# Reshaping a nanobody against an HxlR-type protein

A histidine on one helix of the target, an HTH hxlR-type domain-containing protein from Pseudomonadota, sits where two loops of the starting nanobody meet. From there, the site runs across a largely nonpolar helical surface to an acidic patch.

Target sequence: MPVSPIAPLSQMMAEYSDPSQCPVRNVLDQLGDKWSVLIISALAHRPYRFGELKREISDISQRMLTQTLRDLQADGLIERTVFPTTPPSVEYKLSPMGHSFLVPLSAMVDWAFEHFPAIREARQEFAKAA

Starting nanobody: QVQLVESGGGLVQAGGSLRLSCAVSGRTSGIAAIGWFRQAPGKEREFVAGINLKDDRTYVADSAKGRFTISRDNAKNSVYLQMDSLKPEDTALYYCAALRLGLPPGYWDSGIFRYWGQGTQVTVSS

Predicted structure:
């Protein structure tokens, strides 16, 4: 299939009359969440244990980390492995599909670092006009 | 904007050593991986060695294993490639590259890297 760098949303969604079957909507429901992005970013270079992830993402609650890990696993983006140690140890790592997401994610992360100073300035100017 | 400047290339006899330096400057916040790549004339750019900056885990391509070592100096914001036992087939333009995500072994592909230096030439005579 020919690939356009930028295609109209209507063109990309022409195959899906039911919005719930739209791949873009489904992926964004999971990966438009900041916790999912931060967890995937943390797992990019190695497996982590739950406590390590909690410390790495210090502002996430334990409940939210548990739920987000479950959701990422359900989508096949991460793998959970239980090792038979005493007590048992659990690790999370990116699946091959999860690693393939690092390509588009790296572009988004780079954009954020490049433009956040300008976004912050724009927010300040908007607040002054209000 | 991230700026990468390689140095330390040159002409060396087979069996010799060189140390390449990659100085990283500019908006370096969040840089998490730095890799060395090389490109010989008529060939594809290939991975040589890489380092994850969060935990200093390093990886070296099979062609350079046991001969090349990657390291960094946090104080100088620099990454080094120590190249020992150089062979004529190591002759290439060497680039450093940077990324704001870490990478595990097997995923150090040139296509994911966002920032590149201009390269430094290494020539190994027989």
């Amino acid at each position: 299939m020919p690939v356009s760098p930028i295609a109209p949303l209507s063109q990309m969604m022409a195959e899906y009359s039911d919005p719930s079957q739209c791949p873009v909507r489904n992926v964004l429901d999971q990966l438009g969440d900041k916790w999912s992005v931060l967890i995937i970013s943390a797992l990019a270079h190695r497996p982590y244990r739950f406590g390590e992830l909690k410390r790495e993402i210090s502002d996430i609650s334990q409940r939210m980390l548990t739920q987000t890990l479950r959701d990422l696993q359900a989508d096949g983006l991460i793998e959970r492995t239980v090792f038979p140690t005493t007590p048992p140890s659990v690790e999370y790592k990116l699946s091959p599909m999860g690693h393939s997401f690092l390509v588009p994610l790296s572009a988004m992360v780079d954009w954020a670092f490049e433009h956040f100073p300008a976004i912050r300035e724009a927010r300040q100017e908007f607040a002054k006009a209000a | 904007q991230v700026q990468l400047v390689e140095s330390g290339g040159g002409l060396v006899q087979a069996g010799g050593s060189l140390r390449l330096s990659c100085a990283v400057s500019g908006r370096t916040s969040g840089i998490a991986a730095i890799g060395w790549f090389r490109q010989a004339p008529g060939k594809e750019r290939e991975f040589v060695a890489g380092i994850n900056l969060k935990d200093d885990r390093t990886y070296v391509a099979d062609s350079a294993k046991g001969r090349f070592t990657i390291s960094r100096d946090n104080a100088k914001n620099s990454v080094y490639l120590q190249m020992d036992s150089l062979k004529p087939e190591d002759t290439a333009l060497y680039y450093c590259a940077a990324l704001r995500l870490g990478l595990p072994p097997g995923y150090w592909d040139s296509g994911i890297f966002r920032y590149w230096g201009q390269g430094t030439q290494v020539t190994v005579s027989s």

All structures and outcomes here are computed predictions, and no binding was measured. Numbering is sequential along each chain rather than by an antibody scheme. Changes are always in the binder, and each mutant is built on and compared with the reference, the best design so far.

## 1. What does R100L/L103K do?

Result: The mutant ranks far worse, with no reliable pose. In CDR3, binder R100 forms a salt bridge with target D110 and rests against target V109 and F113. Leucine cannot keep that bridge, though the new lysine at 103 may also contribute.

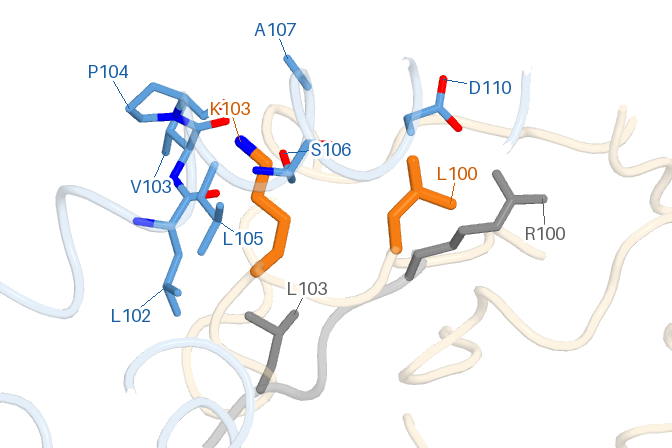
R100L/L103K overlaid on the reference pose near target L102, S106 and D110, with old side chains gray, new ones orange and target residues blue. Here and below, any dashes link polar atoms that lie close in one sampled model; some don't hold up in repeat predictions, and the text doesn't count them.

## 2. How does R100L/Y107D fare?

Result: Predicted affinity decreases sharply, and the binder's placement is uncertain. Besides removing the arginine, this mutant swaps a CDR3 ring lying against target H99 for a short acid. Either loss could matter.

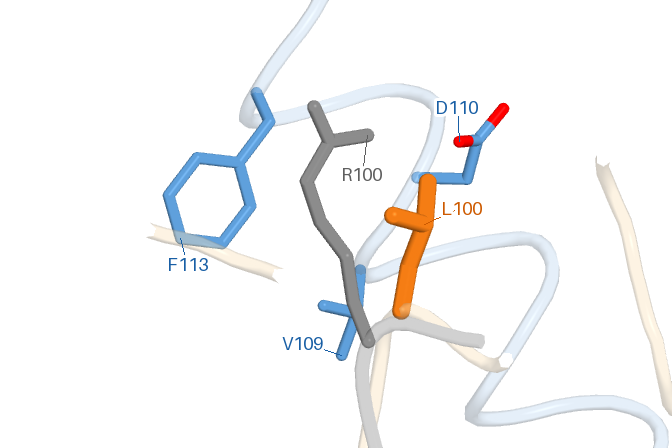
R100L overlaid on the reference pose beside target V109, D110 and F113.

## 3. What follows from S29R/L101M?

Result: It ranks worse and has no dependable pose. In the reference, binder S29 in CDR1 meets target F113, while binder L101 nestles among target S41, L102, L105 and S106. Longer side chains may fit these spots less well.

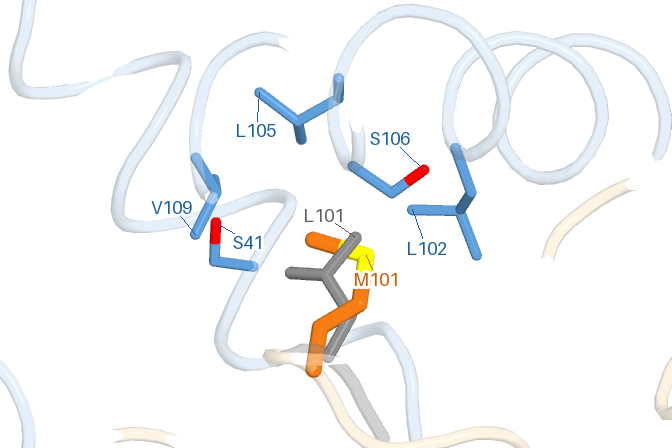
L101M among target S41, L102, L105 and S106.

## 4. What about S29I/P104L?

Result: The pair is predicted to destabilize the complex greatly. Binder P104 lies against target H45 and H99, so leucine could alter both that fit and the bend of CDR3. Without a trustworthy pose, crowding of target F113 by the isoleucine also remains possible.

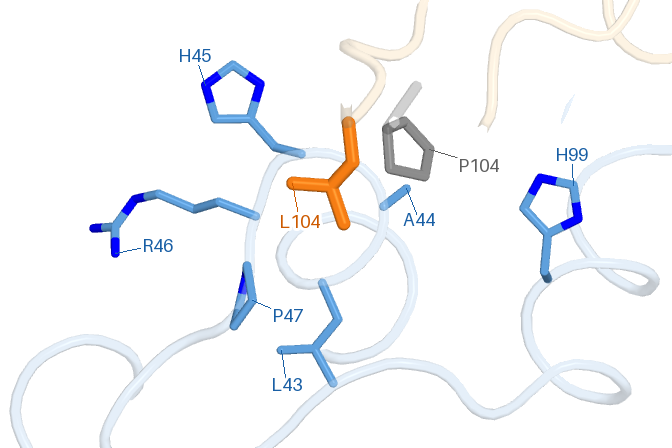
P104L near target A44, H45 and H99.

## 5. How does L99M/Y115D compare?

Result: It comes out far behind in the prediction, with its pose unresolved. Binder L99 only grazes target S106, but binder Y115 leans on and hydrogen-bonds to target D110. An aspartate there would plausibly be repelled.

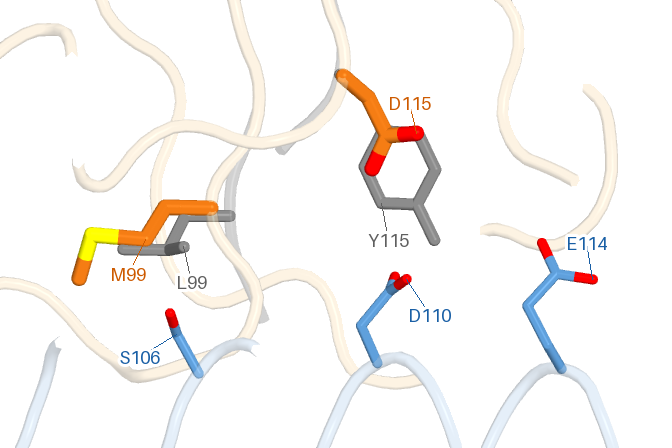
L99M/Y115D overlaid on the reference pose by target S106, D110 and E114.

## 6. What happens with K54T/L101I?

Result: Binding is predicted to diminish greatly, and no clear pose emerges. Threonine removes the charge behind a CDR2 salt bridge to target E56. Isoleucine branches closer to the backbone than leucine and may fit poorly against target L102 and L105.

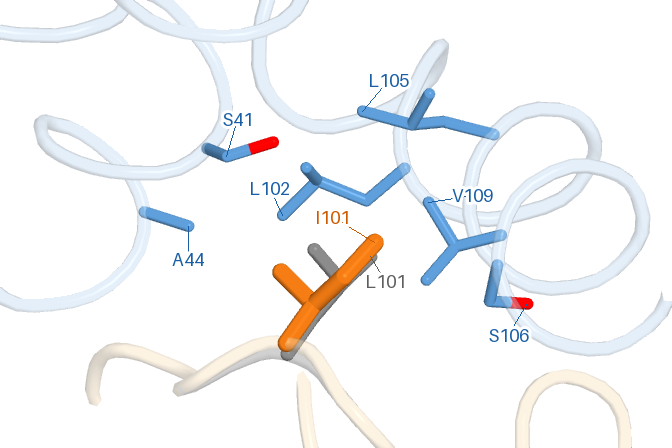
L101I among target S41, L102, L105 and S106.

## 7. Where does D55S/R57Q rank?

Result: It ranks far worse and cannot be placed reliably. Glutamine removes a positive charge near target R46, but serine gives up binder D55's salt bridge to that residue and perhaps its hydrogen bond to target H45. The losses may outweigh any relief.

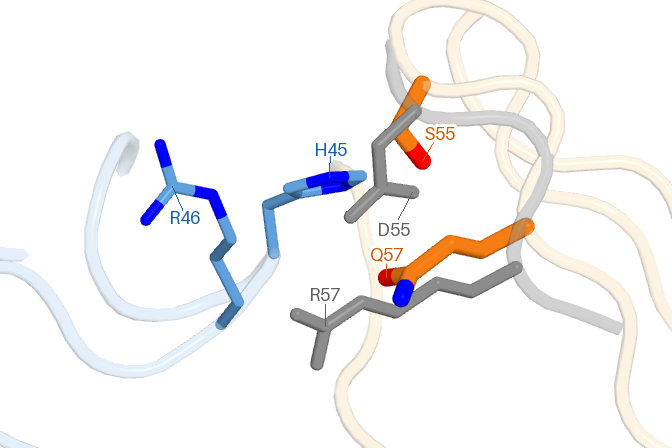
D55S/R57Q beside target H45 and R46.

## 8. What is the effect of R27N/R100K?

Result: Predicted affinity decreases steeply, leaving the pose in doubt. Binder R27 engages both the backbone and the charge of target E114, which short, neutral asparagine is unlikely to match. Lysine at 100 stays positive but lacks arginine's flat, hydrogen-bonding head.

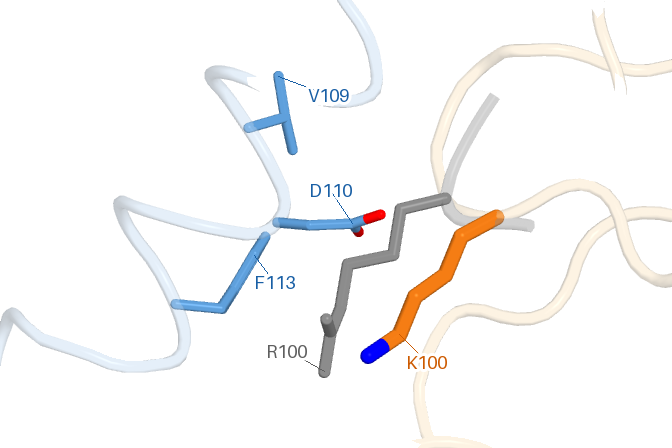
R100K beside target V109, D110 and F113.

## 9. How does G30L/N52F turn out?

Result: This mutant falls far behind in the prediction, without a settled pose. Binder G30 skims target F113, and binder N52 sits against target H45. Both replacements add bulk where there may be little room.

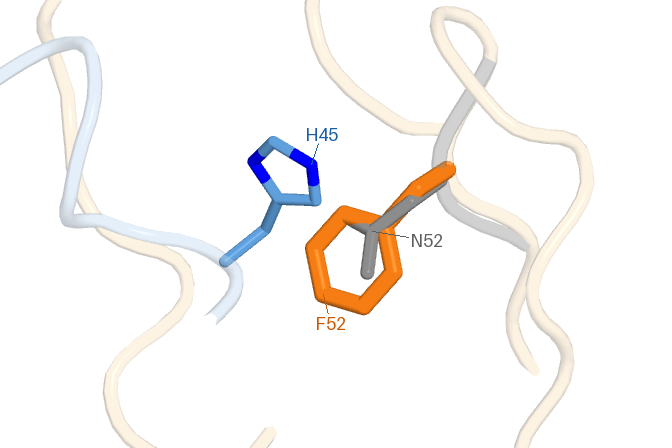
N52F overlaid on the reference pose next to target H45.

## 10. What does G102A/P104G do?

Result: It is predicted to stabilize the complex and becomes the reference. Binder A102 rests on target H45 and forms a backbone-to-backbone hydrogen bond with it. Binder G104 trades proline's packing for backbone bonds to target A44 and H45, plausibly helped by its flexibility and free amide hydrogen.

Elsewhere, binder Y107 gains target A44 and L94, and binder I112 exchanges contact with target V103 for a backbone bond to target S106. Binder N52 and L101 lose their packing against target H45 and L102, respectively.

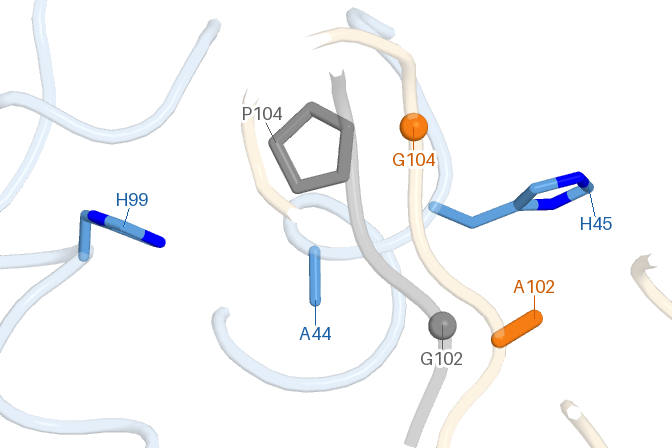
G102A/P104G beside target A44, H45 and H99.

## 11. How does R100Y/Y107H fare?

Result: Predicted affinity decreases. Binder Y100 lies against target D110 and F113 but forms no salt bridge, and binder R27 loses its bridge to target E114. Binder H107 gains a hydrogen bond to target H99 while losing target A44. Weaker charge pairing is a plausible cause.

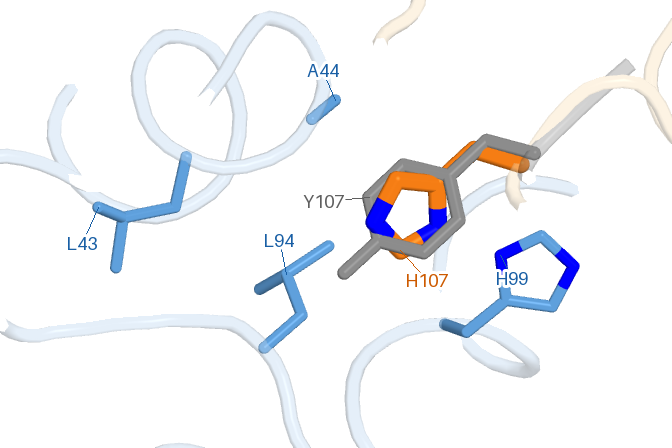
Y107H among target L43, A44, L94 and H99.

## 12. What about A102I/Y107E?

Result: The mutant ranks far worse, and its pose is unreliable. Isoleucine may crowd the backbone pairing with target H45, while glutamate puts a charge where a ring covered target A44, L94 and H99.

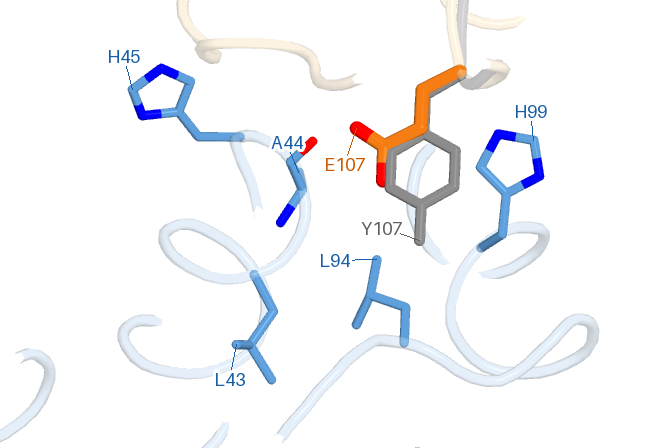
Y107E overlaid on the reference pose near target A44, L94 and H99.

## 13. What happens with L103G/Y107F?

Result: These changes are predicted to destabilize the complex severely, with no convincing pose. Binder L103 only brushes the target, but a second consecutive glycine could leave the loop too loose. The missing tyrosine hydroxyl at 107 could also matter.

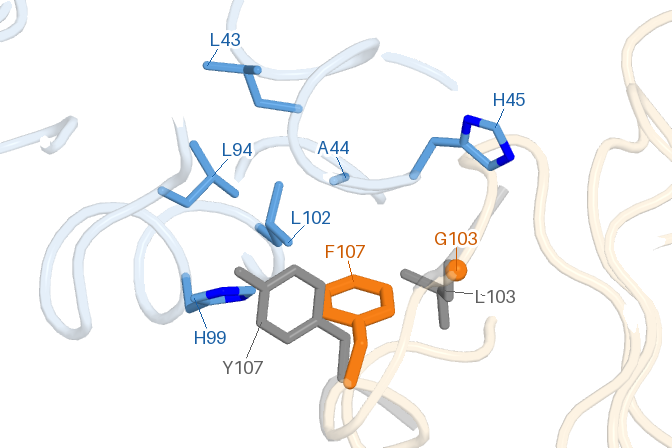
L103G/Y107F near target A44, H45, L94, H99 and L102.

## 14. How does R57I/G111E compare?

Result: It comes out ahead in the prediction, and both changes are carried forward. Binder position 57 has no stable target contact before or after, and position 111 only grazes target V103 in either form. The contacts do not explain the gain.

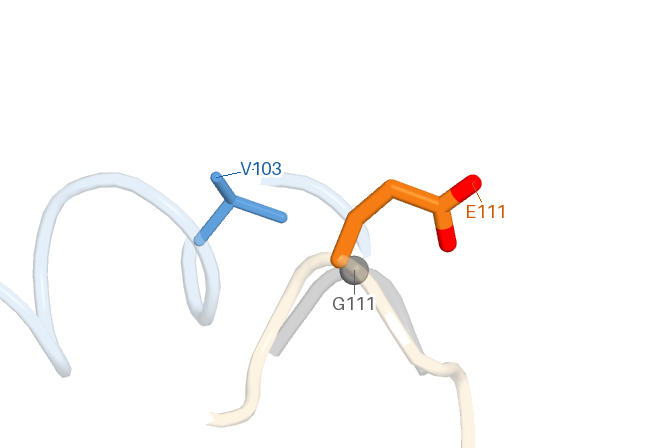
G111E next to target V103.

## 15. What is the effect of L99V?

Result: The change is predicted to boost binding and joins the reference. Valine, like leucine, scarcely reaches target S106, so it probably acts by letting CDR3 settle differently. Binder Y107 gains target L102, binder I112 regains target V103, and binder R114 hydrogen-bonds to target S106, although binder L101 loses target L105.

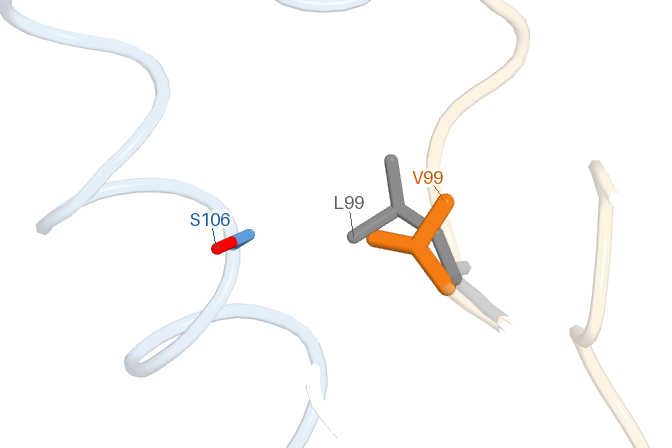
L99V next to target S106.

## 16. Where does V99I/D109E rank?

Result: It ranks worse. Binder I99 presses more closely on target S106, while binder E109 loses the hydrogen bond that aspartate made to target H99. The recent gains of binder I112 and R114 also disappear, suggesting that the larger side chains shift the loop.

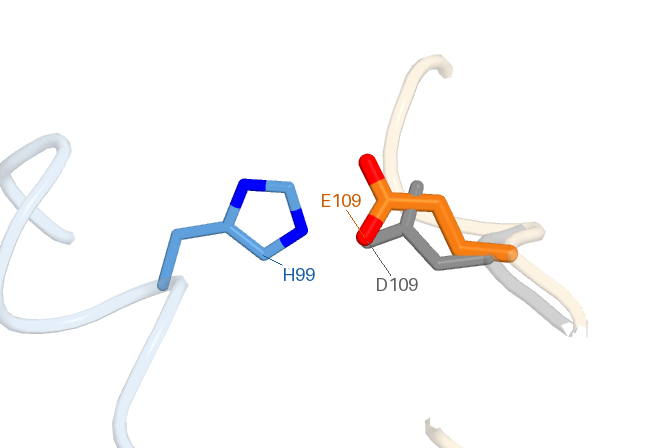
D109E next to target H99.

## 17. What follows from N52T/G106S?

Result: Predicted affinity decreases greatly. Binder positions 52 and 106 make only glancing contact with target H45 and H99, respectively, both before and after. These contacts leave the drop unexplained.

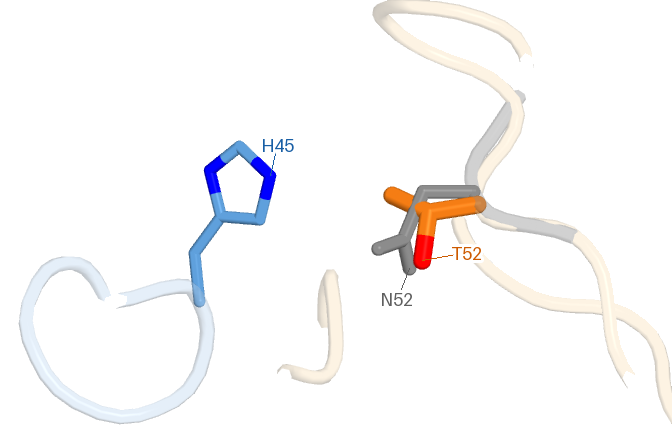
N52T next to target H45.

## 18. How does R100Y/L103Q turn out?

Result: It lands far behind in the prediction, with no credible pose. Binder R100 now bridges both target D110 and E114, which tyrosine cannot do. The polar glutamine at 103 may also disturb the loop.

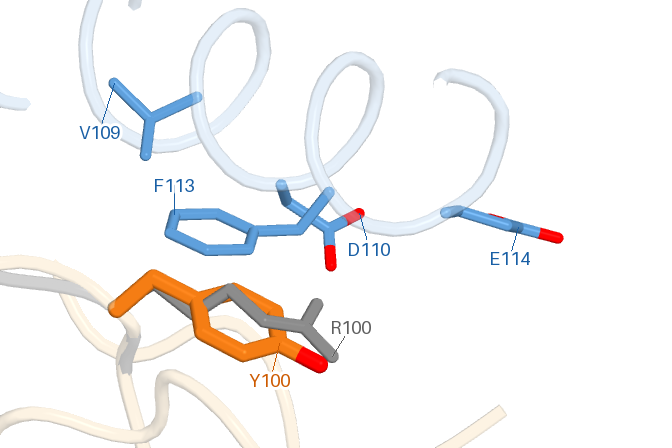
R100Y beside target V109, D110, F113 and E114.

## Which design ranks best overall?

Mutant 15, carrying R57I/L99V/G102A/P104G/G111E, ranks far better than the start and has a confidently predicted interface.

Final nanobody: QVQLVESGGGLVQAGGSLRLSCAVSGRTSGIAAIGWFRQAPGKEREFVAGINLKDDITYVADSAKGRFTISRDNAKNSVYLQMDSLKPEDTALYYCAAVRLALGPGYWDSEIFRYWGQGTQVTVSS

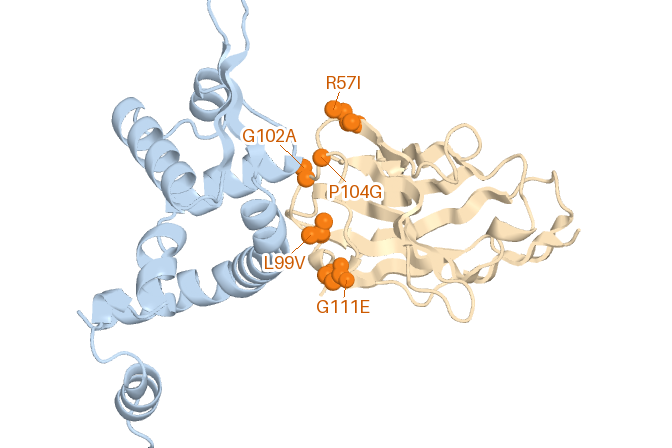
The final complex, with the target pale blue, the binder pale orange and the side chains changed by R57I/L99V/G102A/P104G/G111E as orange spheres.

## What does this target want from a binder?

The predictions favor an interface carried mainly by CDR3. At the acidic patch of target D110 and E114, they favor arginines at binder 27 and 100 and a hydrogen-bonding tyrosine at 115. Near target A44 and H45, they favor the small binder pair A102 and G104, which bond through the backbone, with binder D55 adding a hydrogen bond.

Between these ends, binder L101, Y107 and I112 supply nonpolar and aromatic packing, and binder D109 hydrogen-bonds to target H99. A compact valine is preferred at binder 99, the only change tested alone.

The predictions argue against removing the salt-bridging arginines, putting acids in place of the contacting tyrosines, enlarging binder 102 or 104, or replacing binder L103 despite its slight contact. Each of these warnings rests on paired changes, so the share of any one position remains uncertain.